A tyrosine at the very end of the target sequence lies where all three binding loops of the starting nanobody (VHH) meet. It belongs to a DUF4430 domain-containing protein from Erysipelotrichaceae.

Target sequence: MNNEKEMDCRGRDFGRNSGLCAGLQRVKTETVAGAKTINVTVVNEIDGTELFSGAIKTDAETLGGMLEGAPELKAKMETSTYGRLLTALLDVEQGDMATGPWWLYESENNEACKTAGFCPAVDETPIQDQDQFTFKYTDSY

Starting nanobody: EVQLVESGGGLVQTGDSLRLSCAASGSAFSKFLMAWFRQAPGKQRELVARVSSKGKTKYADFAKVRFTISRDTAKQTVYLQMSSLRPEDTAVYYCAVIVPHVPYWGQGTQVTVSS

Predicted complex (target, then binder):
Amino acid sequence: MNNEKEMDCRGRDFGRNSGLCAGLQRVKTETVAGAKTINVTVVNEIDGTELFSGAIKTDAETLGGMLEGAPELKAKMETSTYGRLLTALLDVEQGDMATGPWWLYESENNEACKTAGFCPAVDETPIQDQDQFTFKYTDSY
Amino acid sequence: EVQLVESGGGLVQTGDSLRLSCAASGSAFSKFLMAWFRQAPGKQRELVARVSSKGKTKYADFAKVRFTISRDTAKQTVYLQMSSLRPEDTAVYYCAVIVPHVPYWGQGTQVTVSS
């Protein structure tokens, strides 16, 4: 029992005695659940607070997929004729579409945002490892 | 819900200037980011310049020196002043309003610069 839990560890046993089994390999498998790391900052510009800053690991192909698969961001999205639109993050709801406040987002290194000159809708924005996104709740656009 | 009408395009010679205009209708102009894009034959549509509802501008590198975007809230109009035109500026120029992350396009106006 002890060795199997630690071991798989058979850690084989490379001459190390890590009866703890340093988890060699189960730790590895547990940490690879997302091949991409997306660096996310979320700010409320109306009150000046930073709501989130951190790395999100994801296998998603788009910004929308990343948001859907990241429960720590508490994203809400609504389907529209333009695809899904981001309507909430971290319990902060977007205001009226005509008057705001809005959830905006930008990236200095995402290729779709750079090519288009603005970040497209969440499902039209492919993501790559190490992309950085800032989400801003703001009444200025 | 918003309508965008471009004008001011045409055939000009290398070195000429042109001023493009985009008249916006509806409630979109004063609240949203406005932009000019262009698309040459066989190329992707590319940003030329954009101007925020508060007047902050951003330009593509090719446009920084020769082109100026501006907006006139009283007339609900956005302009692109183009100077020192070159044959590579030949394209259809599109006005756009960006309603958070979704662009709405005008029909475009052709600019042709002969050598």

All structures and binding effects here are computed, not measured. Numbering runs sequentially along each chain rather than following an antibody scheme.

That tyrosine, target Tyr141, initially touches binder Phe32 and Leu33 in CDR1, Ser53 in CDR2, and Ile98 and Pro100 in CDR3. CDR3 also reaches target Tyr82, Met97, Trp102 and Phe118. Each variant is built on the baseline, the best design so far, and its substitutions are kept only if it becomes the new baseline.

## Variant 1: M34V/K54D/P100L/V102I

Binder Pro100 rests on target Met97, Trp102, Leu104 and Tyr141, and Val102 on target Tyr82. Binder Lys54 grazes target Ser140, while Met34 has no steady contact. After these substitutions, the binder shows a predicted gain in affinity and becomes the baseline.

Leu100 keeps target Met97 and Trp102 and adds a backbone hydrogen bond to Tyr141, though binder Tyr104 loses its bond to target Tyr82. Replacing proline frees a backbone NH, which may help, but no single substitution can take the credit.

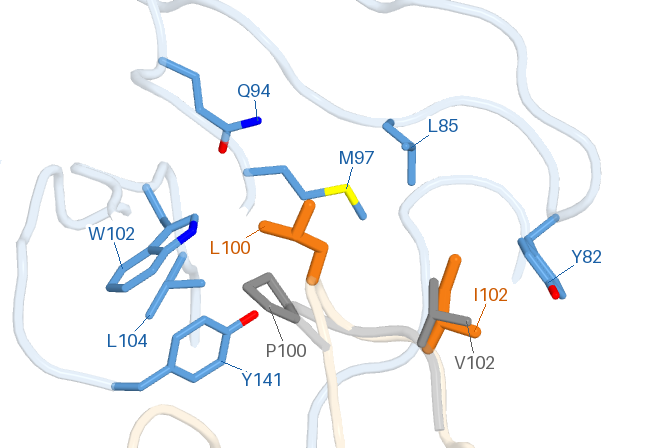
P100L and V102I near target Tyr82, Met97, Trp102 and Tyr141, with old side chains gray, new ones orange and target residues blue. Each close-up shows one of several predicted models, with close polar atoms joined by dashes; the discussion ignores those that don't recur across predictions.

## Variant 2: F32N/I102V

Binder Phe32 lies against target Trp102 and Tyr141, and Ile102 against target Tyr82. The predicted outcome for engagement of the target is a loss.

Asn32 keeps Tyr141 but loses Trp102, and Val102 still meets Tyr82. Both offer less nonpolar surface to these rings, so either could be responsible.

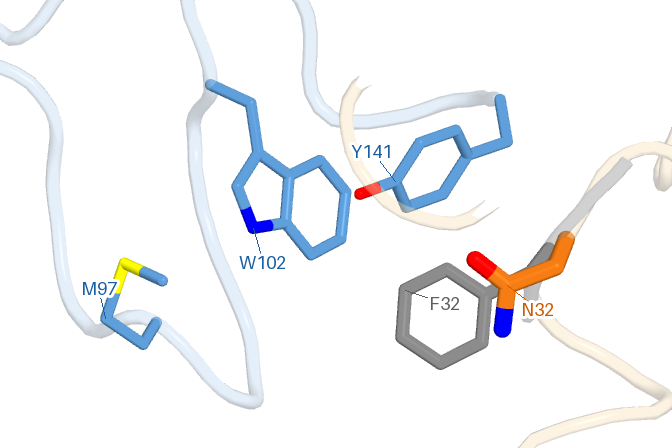
F32N beside target Met97, Trp102 and Tyr141.

## Variant 3: S52T/V99I

Binder Ser52 brushes target Tyr141, and Val99 brushes target Met97 and Tyr141. The computed call is better, and both substitutions carry forward.

Thr52 and Ile99 only skim Tyr141, while binder Leu47 gains contact with target Ala116. The added methyl groups may help settle the loops, but their own contacts do not explain the gain.

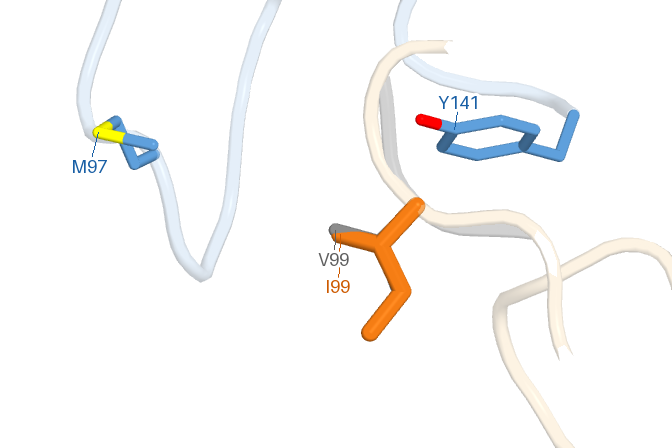
V99I beside target Met97 and Tyr141.

## Variant 4: K31L/P103M

Binder Lys31 hydrogen-bonds to the backbone of target Ala98, and Pro103 sits on target Phe118. Against the baseline, this variant ranks far lower for predicted binding.

Leu31 loses the bond and just grazes target Tyr141. Met103 retains Phe118, but binder Phe37 loses it, and binder His101 stops packing against target Cys119 and Pro120. Removing both a donor and a rigid proline may unseat the wider interface.

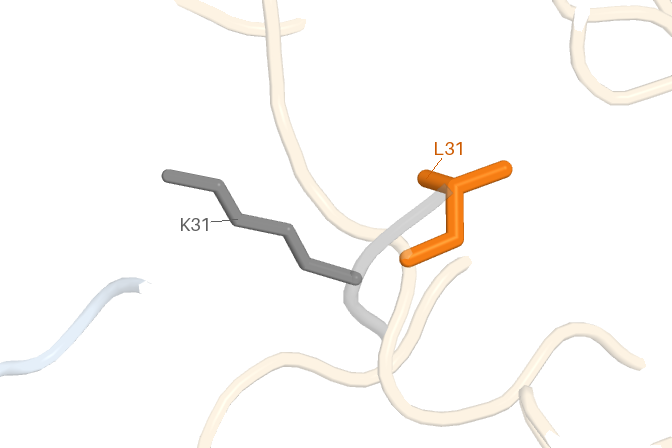
K31L, with the old binder laid onto the new pose and no target residue close enough to draw.

## Variant 5: F32V/T52S

Binder Phe32 leans on target Tyr141, which Thr52 touches lightly. With these substitutions, the nanobody becomes a weaker binder in the prediction.

Val32 scarcely reaches Tyr141, although Ser52 now packs against it, and binder Leu47 loses target Ala116. The cost may come from the missing ring, the reversal at 52, or both.

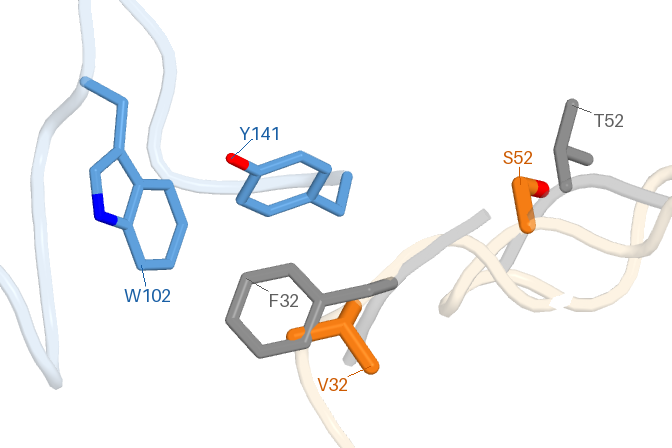
F32V and T52S near target Trp102 and Tyr141.

## Variant 6: R50G/I98V/L100Y/Y104F

Binder Arg50 skims target Gly117, Ile98 meets target Phe118, and Tyr104 meets target Tyr82. Binder Leu100 contacts target Met97, Trp102 and Tyr141. The variant's affinity is estimated to be far below the baseline's.

Tyr100 hydrogen-bonds to Trp102 and the Met97 backbone but gives up the backbone bond to Tyr141. Gly50 has no steady contact, while Val98 and Phe104 keep their partners. The new bonds apparently cannot offset crowding at 100 or trimming elsewhere.

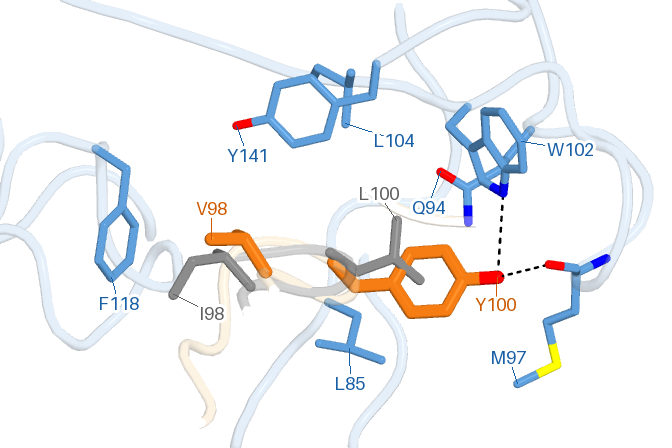
L100Y and I98V among target Met97, Trp102, Phe118 and Tyr141.

## Variant 7: L33T/L100G

Binder Leu33 grazes target Tyr141, while Leu100 makes a backbone bond to it and covers target Met97 and Trp102. After these substitutions, the binder shows a predicted loss in affinity.

Gly100 keeps the bond but loses the packing, and Thr33 still only grazes Tyr141. Glycine may leave too little nonpolar surface or too loose a loop, though Thr33 could contribute.

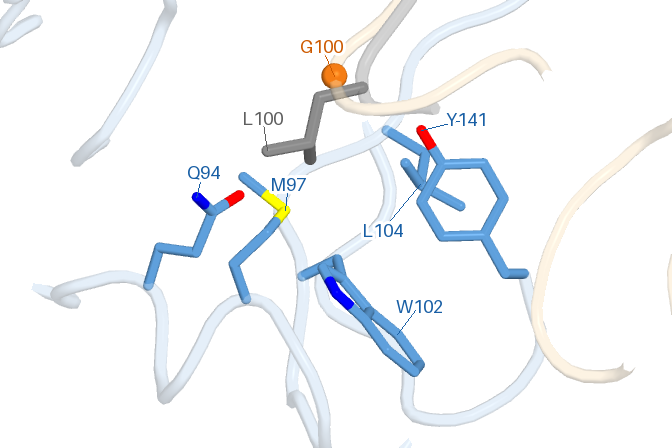
L100G near target Met97, Trp102 and Tyr141.

## Variant 8: F32Y/R50N/K58W/L100F

Binder Phe32 meets target Tyr141, Arg50 brushes target Gly117, and Leu100 covers target Met97 and Trp102. Binder Lys58 has no steady partner. The modelled outcome for engagement is a large loss.

Tyr32 and Phe100 preserve the old contacts, Asn50 bonds to the Gly117 backbone, and Trp58 lies against that glycine. Binder Leu33 gains target Phe118 as Phe37 loses target Ala116. These contacts do not explain so large a drop.

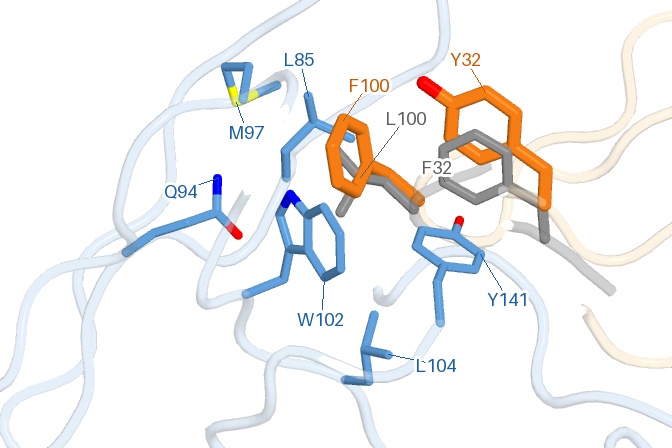
L100F and F32Y near target Met97, Trp102 and Tyr141.

## Variant 9: F32Y/S53T/L100H/Y104G

Binder Phe32 and, faintly, Ser53 touch target Tyr141. Binder Leu100 covers target Met97 and Trp102, and Tyr104 rests on target Tyr82. The computed call is worse.

His100 bonds to the Met97 backbone but loses the backbone bond to Tyr141. Thr53 packs against Tyr141, Tyr32 makes only glancing contacts, and Gly104 leaves Tyr82. The lost bond and lost ring packing are both plausible costs.

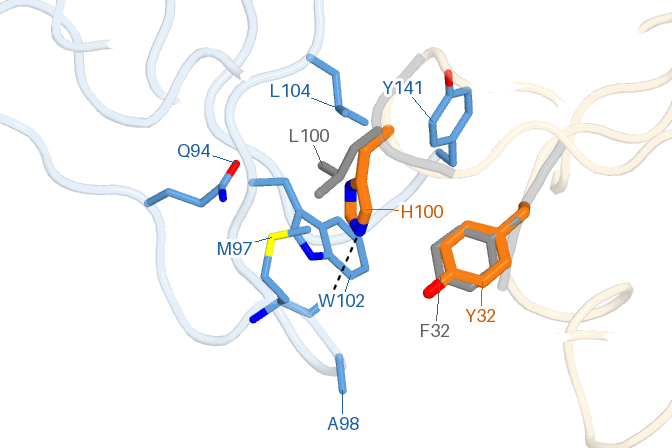
L100H and F32Y near target Met97, Ala98, Trp102 and Tyr141.

## Variant 10: F32N/K58L

Binder Phe32 lies on target Tyr141, and Lys58 makes no lasting contact. Against the baseline, this variant ranks about equally for predicted binding, so the baseline stays.

Asn32 merely brushes Tyr141, Leu58 brushes target Gly117, and binder Leu100 loses its backbone bond. The contacts do not explain the parity: either Leu58 compensates, or the ring at 32 matters little in this setting.

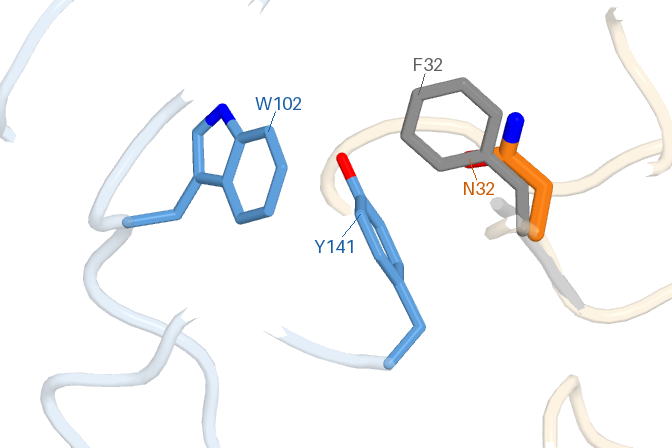
F32N beside target Trp102 and Tyr141.

## Variant 11: F32Y/I99L

Binder Phe32 packs against target Tyr141, which Ile99 only skims. With these substitutions, the nanobody is expected to become a weaker binder.

Both new residues pack against Tyr141, and binder Ser53 gains a hydrogen bond to target Ser140. However, binder Phe37 loses target Ala116 and Phe118, suggesting that the loops gain contact at the framework's expense.

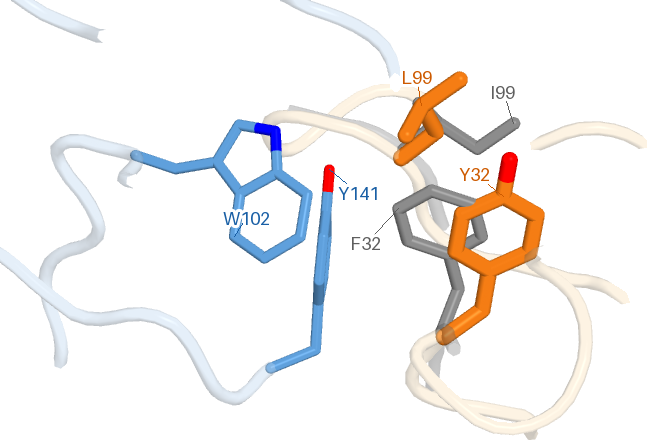
F32Y and I99L beside target Trp102 and Tyr141.

## Variant 12: K31N/K58T

Binder Lys31 bonds to the backbone of target Ala98, while Lys58 has no steady partner. The variant's affinity is estimated to be lower than the baseline's.

Asn31 only grazes target Ala98 and Tyr141, Thr58 finds no partner, and binder Phe37 and Leu47 both lose target Ala116. Asparagine can donate a hydrogen bond but may lack the reach. As in variant 4, Lys31 is not changed alone.

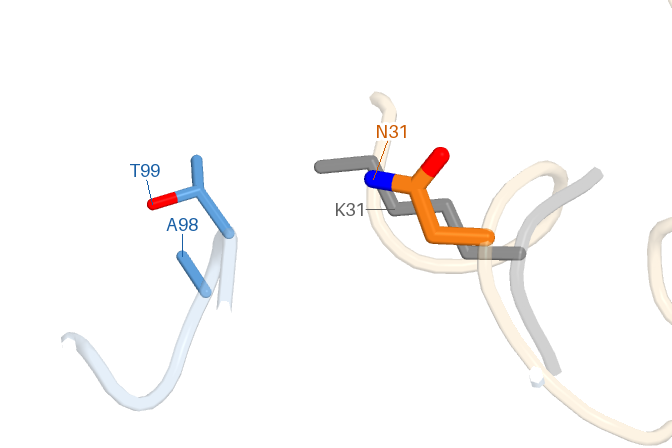
K31N beside target Ala98 and Thr99.

## Variant 13: F32Y/L100A

Binder Phe32 rests on target Tyr141, while Leu100 makes a backbone bond to it and covers target Met97 and Trp102. After these substitutions, the binder shows a predicted gain in affinity and becomes the baseline.

Tyr32 hydrogen-bonds to the backbone of target Ala98 and packs against Trp102, while Ala100 retains Met97. Binder Lys31 gains Trp102 and a backbone-to-backbone bond with Tyr141. Tyr32 makes no such bond to Ala98 alongside Phe, His or Leu at 100, so alanine may give it room. The gain belongs to the pair.

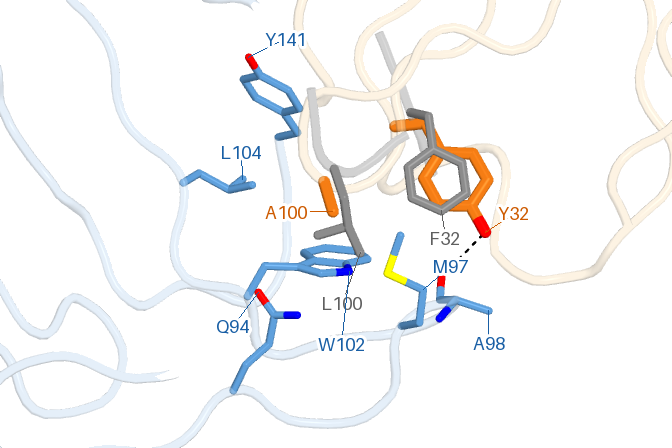
L100A and F32Y near target Met97, Ala98, Trp102 and Tyr141.

## Variant 14: Y32F/T52A

Binder Tyr32 bonds to target Ala98 and lies on Trp102, and binder Thr52 grazes target Tyr141. The predicted outcome for engagement is a large loss.

Phe32 packs against Trp102 and Tyr141 but lacks the hydroxyl for Ala98, and Ala52 still grazes Tyr141. Binder Lys31 loses its Tyr141 bond, and Leu33 its packing. The hydroxyl may hold CDR1 in place, although Ala52 could share the blame.

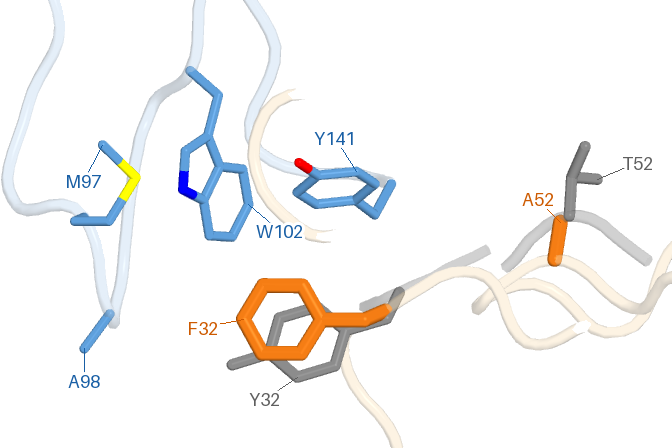
Y32F and T52A near target Ala98, Trp102 and Tyr141.

## Variant 15: Y32F/R50W/I99L/Y104I

Binder Tyr32 and Arg50 bond to the target backbone at Ala98 and Gly117, respectively. Binder Ile99 skims target Met97 and Trp102, and Tyr104 meets target Tyr82. Against the baseline, this variant ranks far lower for predicted binding.

Trp50 bonds to the backbone of target Ala116 and covers Gly117 and Phe118. Leu99 packs against Met97, and Ile104 keeps Tyr82. Yet the CDR1 bonds to target Ala98 and Tyr141 vanish again, which may outweigh the added packing.

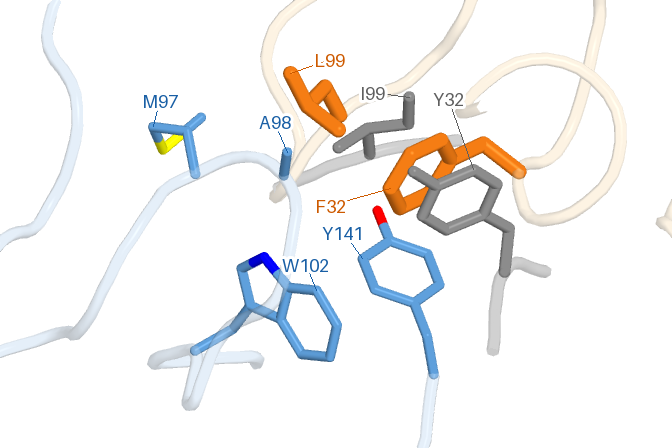
Y32F and I99L near target Met97, Ala98, Trp102 and Tyr141.

## Variant 16: Y32N/R50Q/P103S/Y104S

Binder Tyr32 and Arg50 bond to target Ala98 and Gly117. Binder Pro103 brushes target Phe118, and Tyr104 rests on target Tyr82. With these substitutions, the nanobody is predicted to become a much weaker binder.

Asn32 and Ser104 have no steady contacts, and Gln50 and Ser103 only glancing ones. These smaller polar side chains probably replace neither the reach nor the ring surfaces removed.

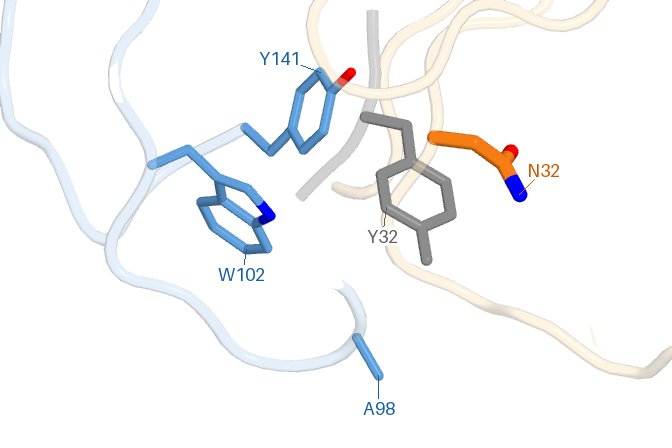
Y32N near target Ala98, Trp102 and Tyr141.

## Variant 17: S53I/Y104F

Binder Ser53 hydrogen-bonds to the backbone of target Tyr141 through both its backbone and its side chain. Binder Tyr104 lies on target Tyr82. The variant's affinity is estimated to be far below the baseline's.

Ile53 packs against target Ser140 and Tyr141 without those bonds, and binder Tyr32 loses its bond to target Ala98. Since Phe104 keeps Tyr82, losing the small polar serine is the likelier cause.

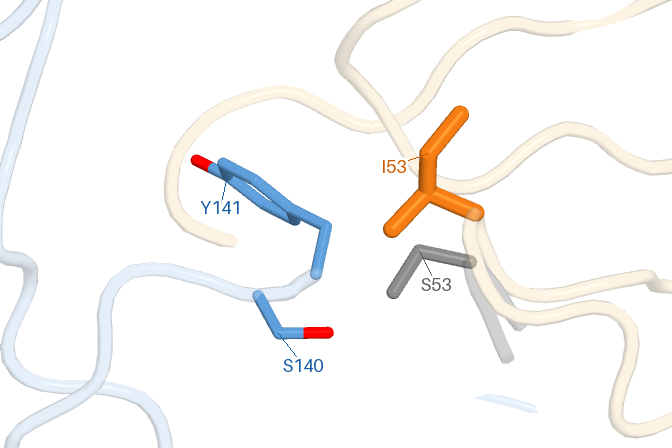
S53I beside target Ser140 and Tyr141.

## Variant 18: Y32F/L33V/S53R/I98L

Binder Tyr32 and Ser53 bond to target Ala98 and Tyr141, respectively, while binder Leu33 and Ile98 each contact target Phe118 and Tyr141. After these substitutions, the binder shows a large predicted loss in affinity.

Val33 and Arg53 hardly reach Tyr141, Leu98 trades packing against it for a backbone bond, and Phe32 loses the Ala98 bond. Disrupting several contacts around the terminal tyrosine probably accounts for the drop.

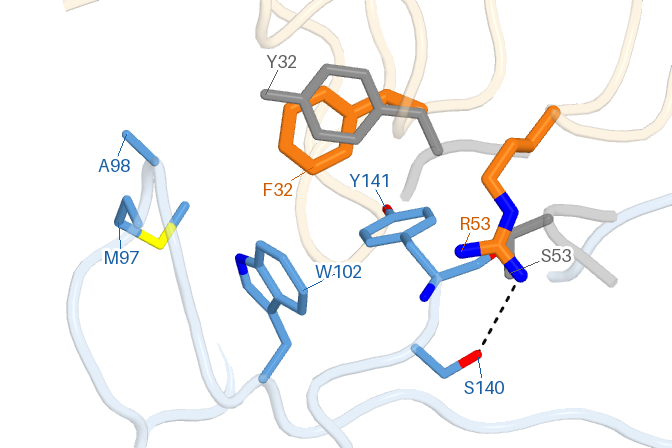
Y32F and S53R near target Ala98, Trp102, Ser140 and Tyr141.

## What the predictions favor

The best design is variant 13, which ranks far above the start in predicted binding and has a confidently modelled interface. It carries F32Y/M34V/S52T/K54D/V99I/P100A/V102I.

Final nanobody: EVQLVESGGGLVQTGDSLRLSCAASGSAFSKYLVAWFRQAPGKQRELVARVTSDGKTKYADFAKVRFTISRDTAKQTVYLQMSSLRPEDTAVYYCAVIIAHIPYWGQGTQVTVSS

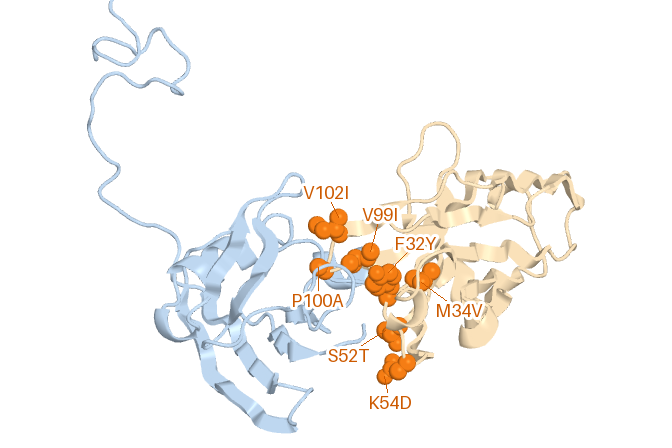
The final complex, with the target pale blue, the binder pale orange and side chains that differ from the start as orange spheres.

The predictions favor a binder that surrounds target Tyr141 and hydrogen-bonds to exposed target backbone. That means a small polar Ser53 for Tyr141, a long Lys31 reaching target Thr99 while its backbone pairs with Tyr141, and Tyr32 bonding to target Ala98, accompanied by a small Ala100 on target Met97. Binder Arg50 and Lys58 add bonds to target Gly117 and Lys114. Binder His101, never varied, bonds to target Tyr105, Cys119 and Tyr141.

Nonpolar packing completes the site: binder Leu33, Phe37 and Ile98 meet target Phe118, and binder Ile102 and Tyr104 meet target Tyr82. Binder Thr52 and Ile99 are favored as a pair despite little direct contact.

The predictions disfavor replacing binder Lys31 or Arg50, enlarging Ser53, removing the Tyr32 hydroxyl once Ala100 is present, placing glycine or an aromatic ring at 100, and shrinking Tyr104. Every variant combines substitutions, so each of these preferences remains an inference.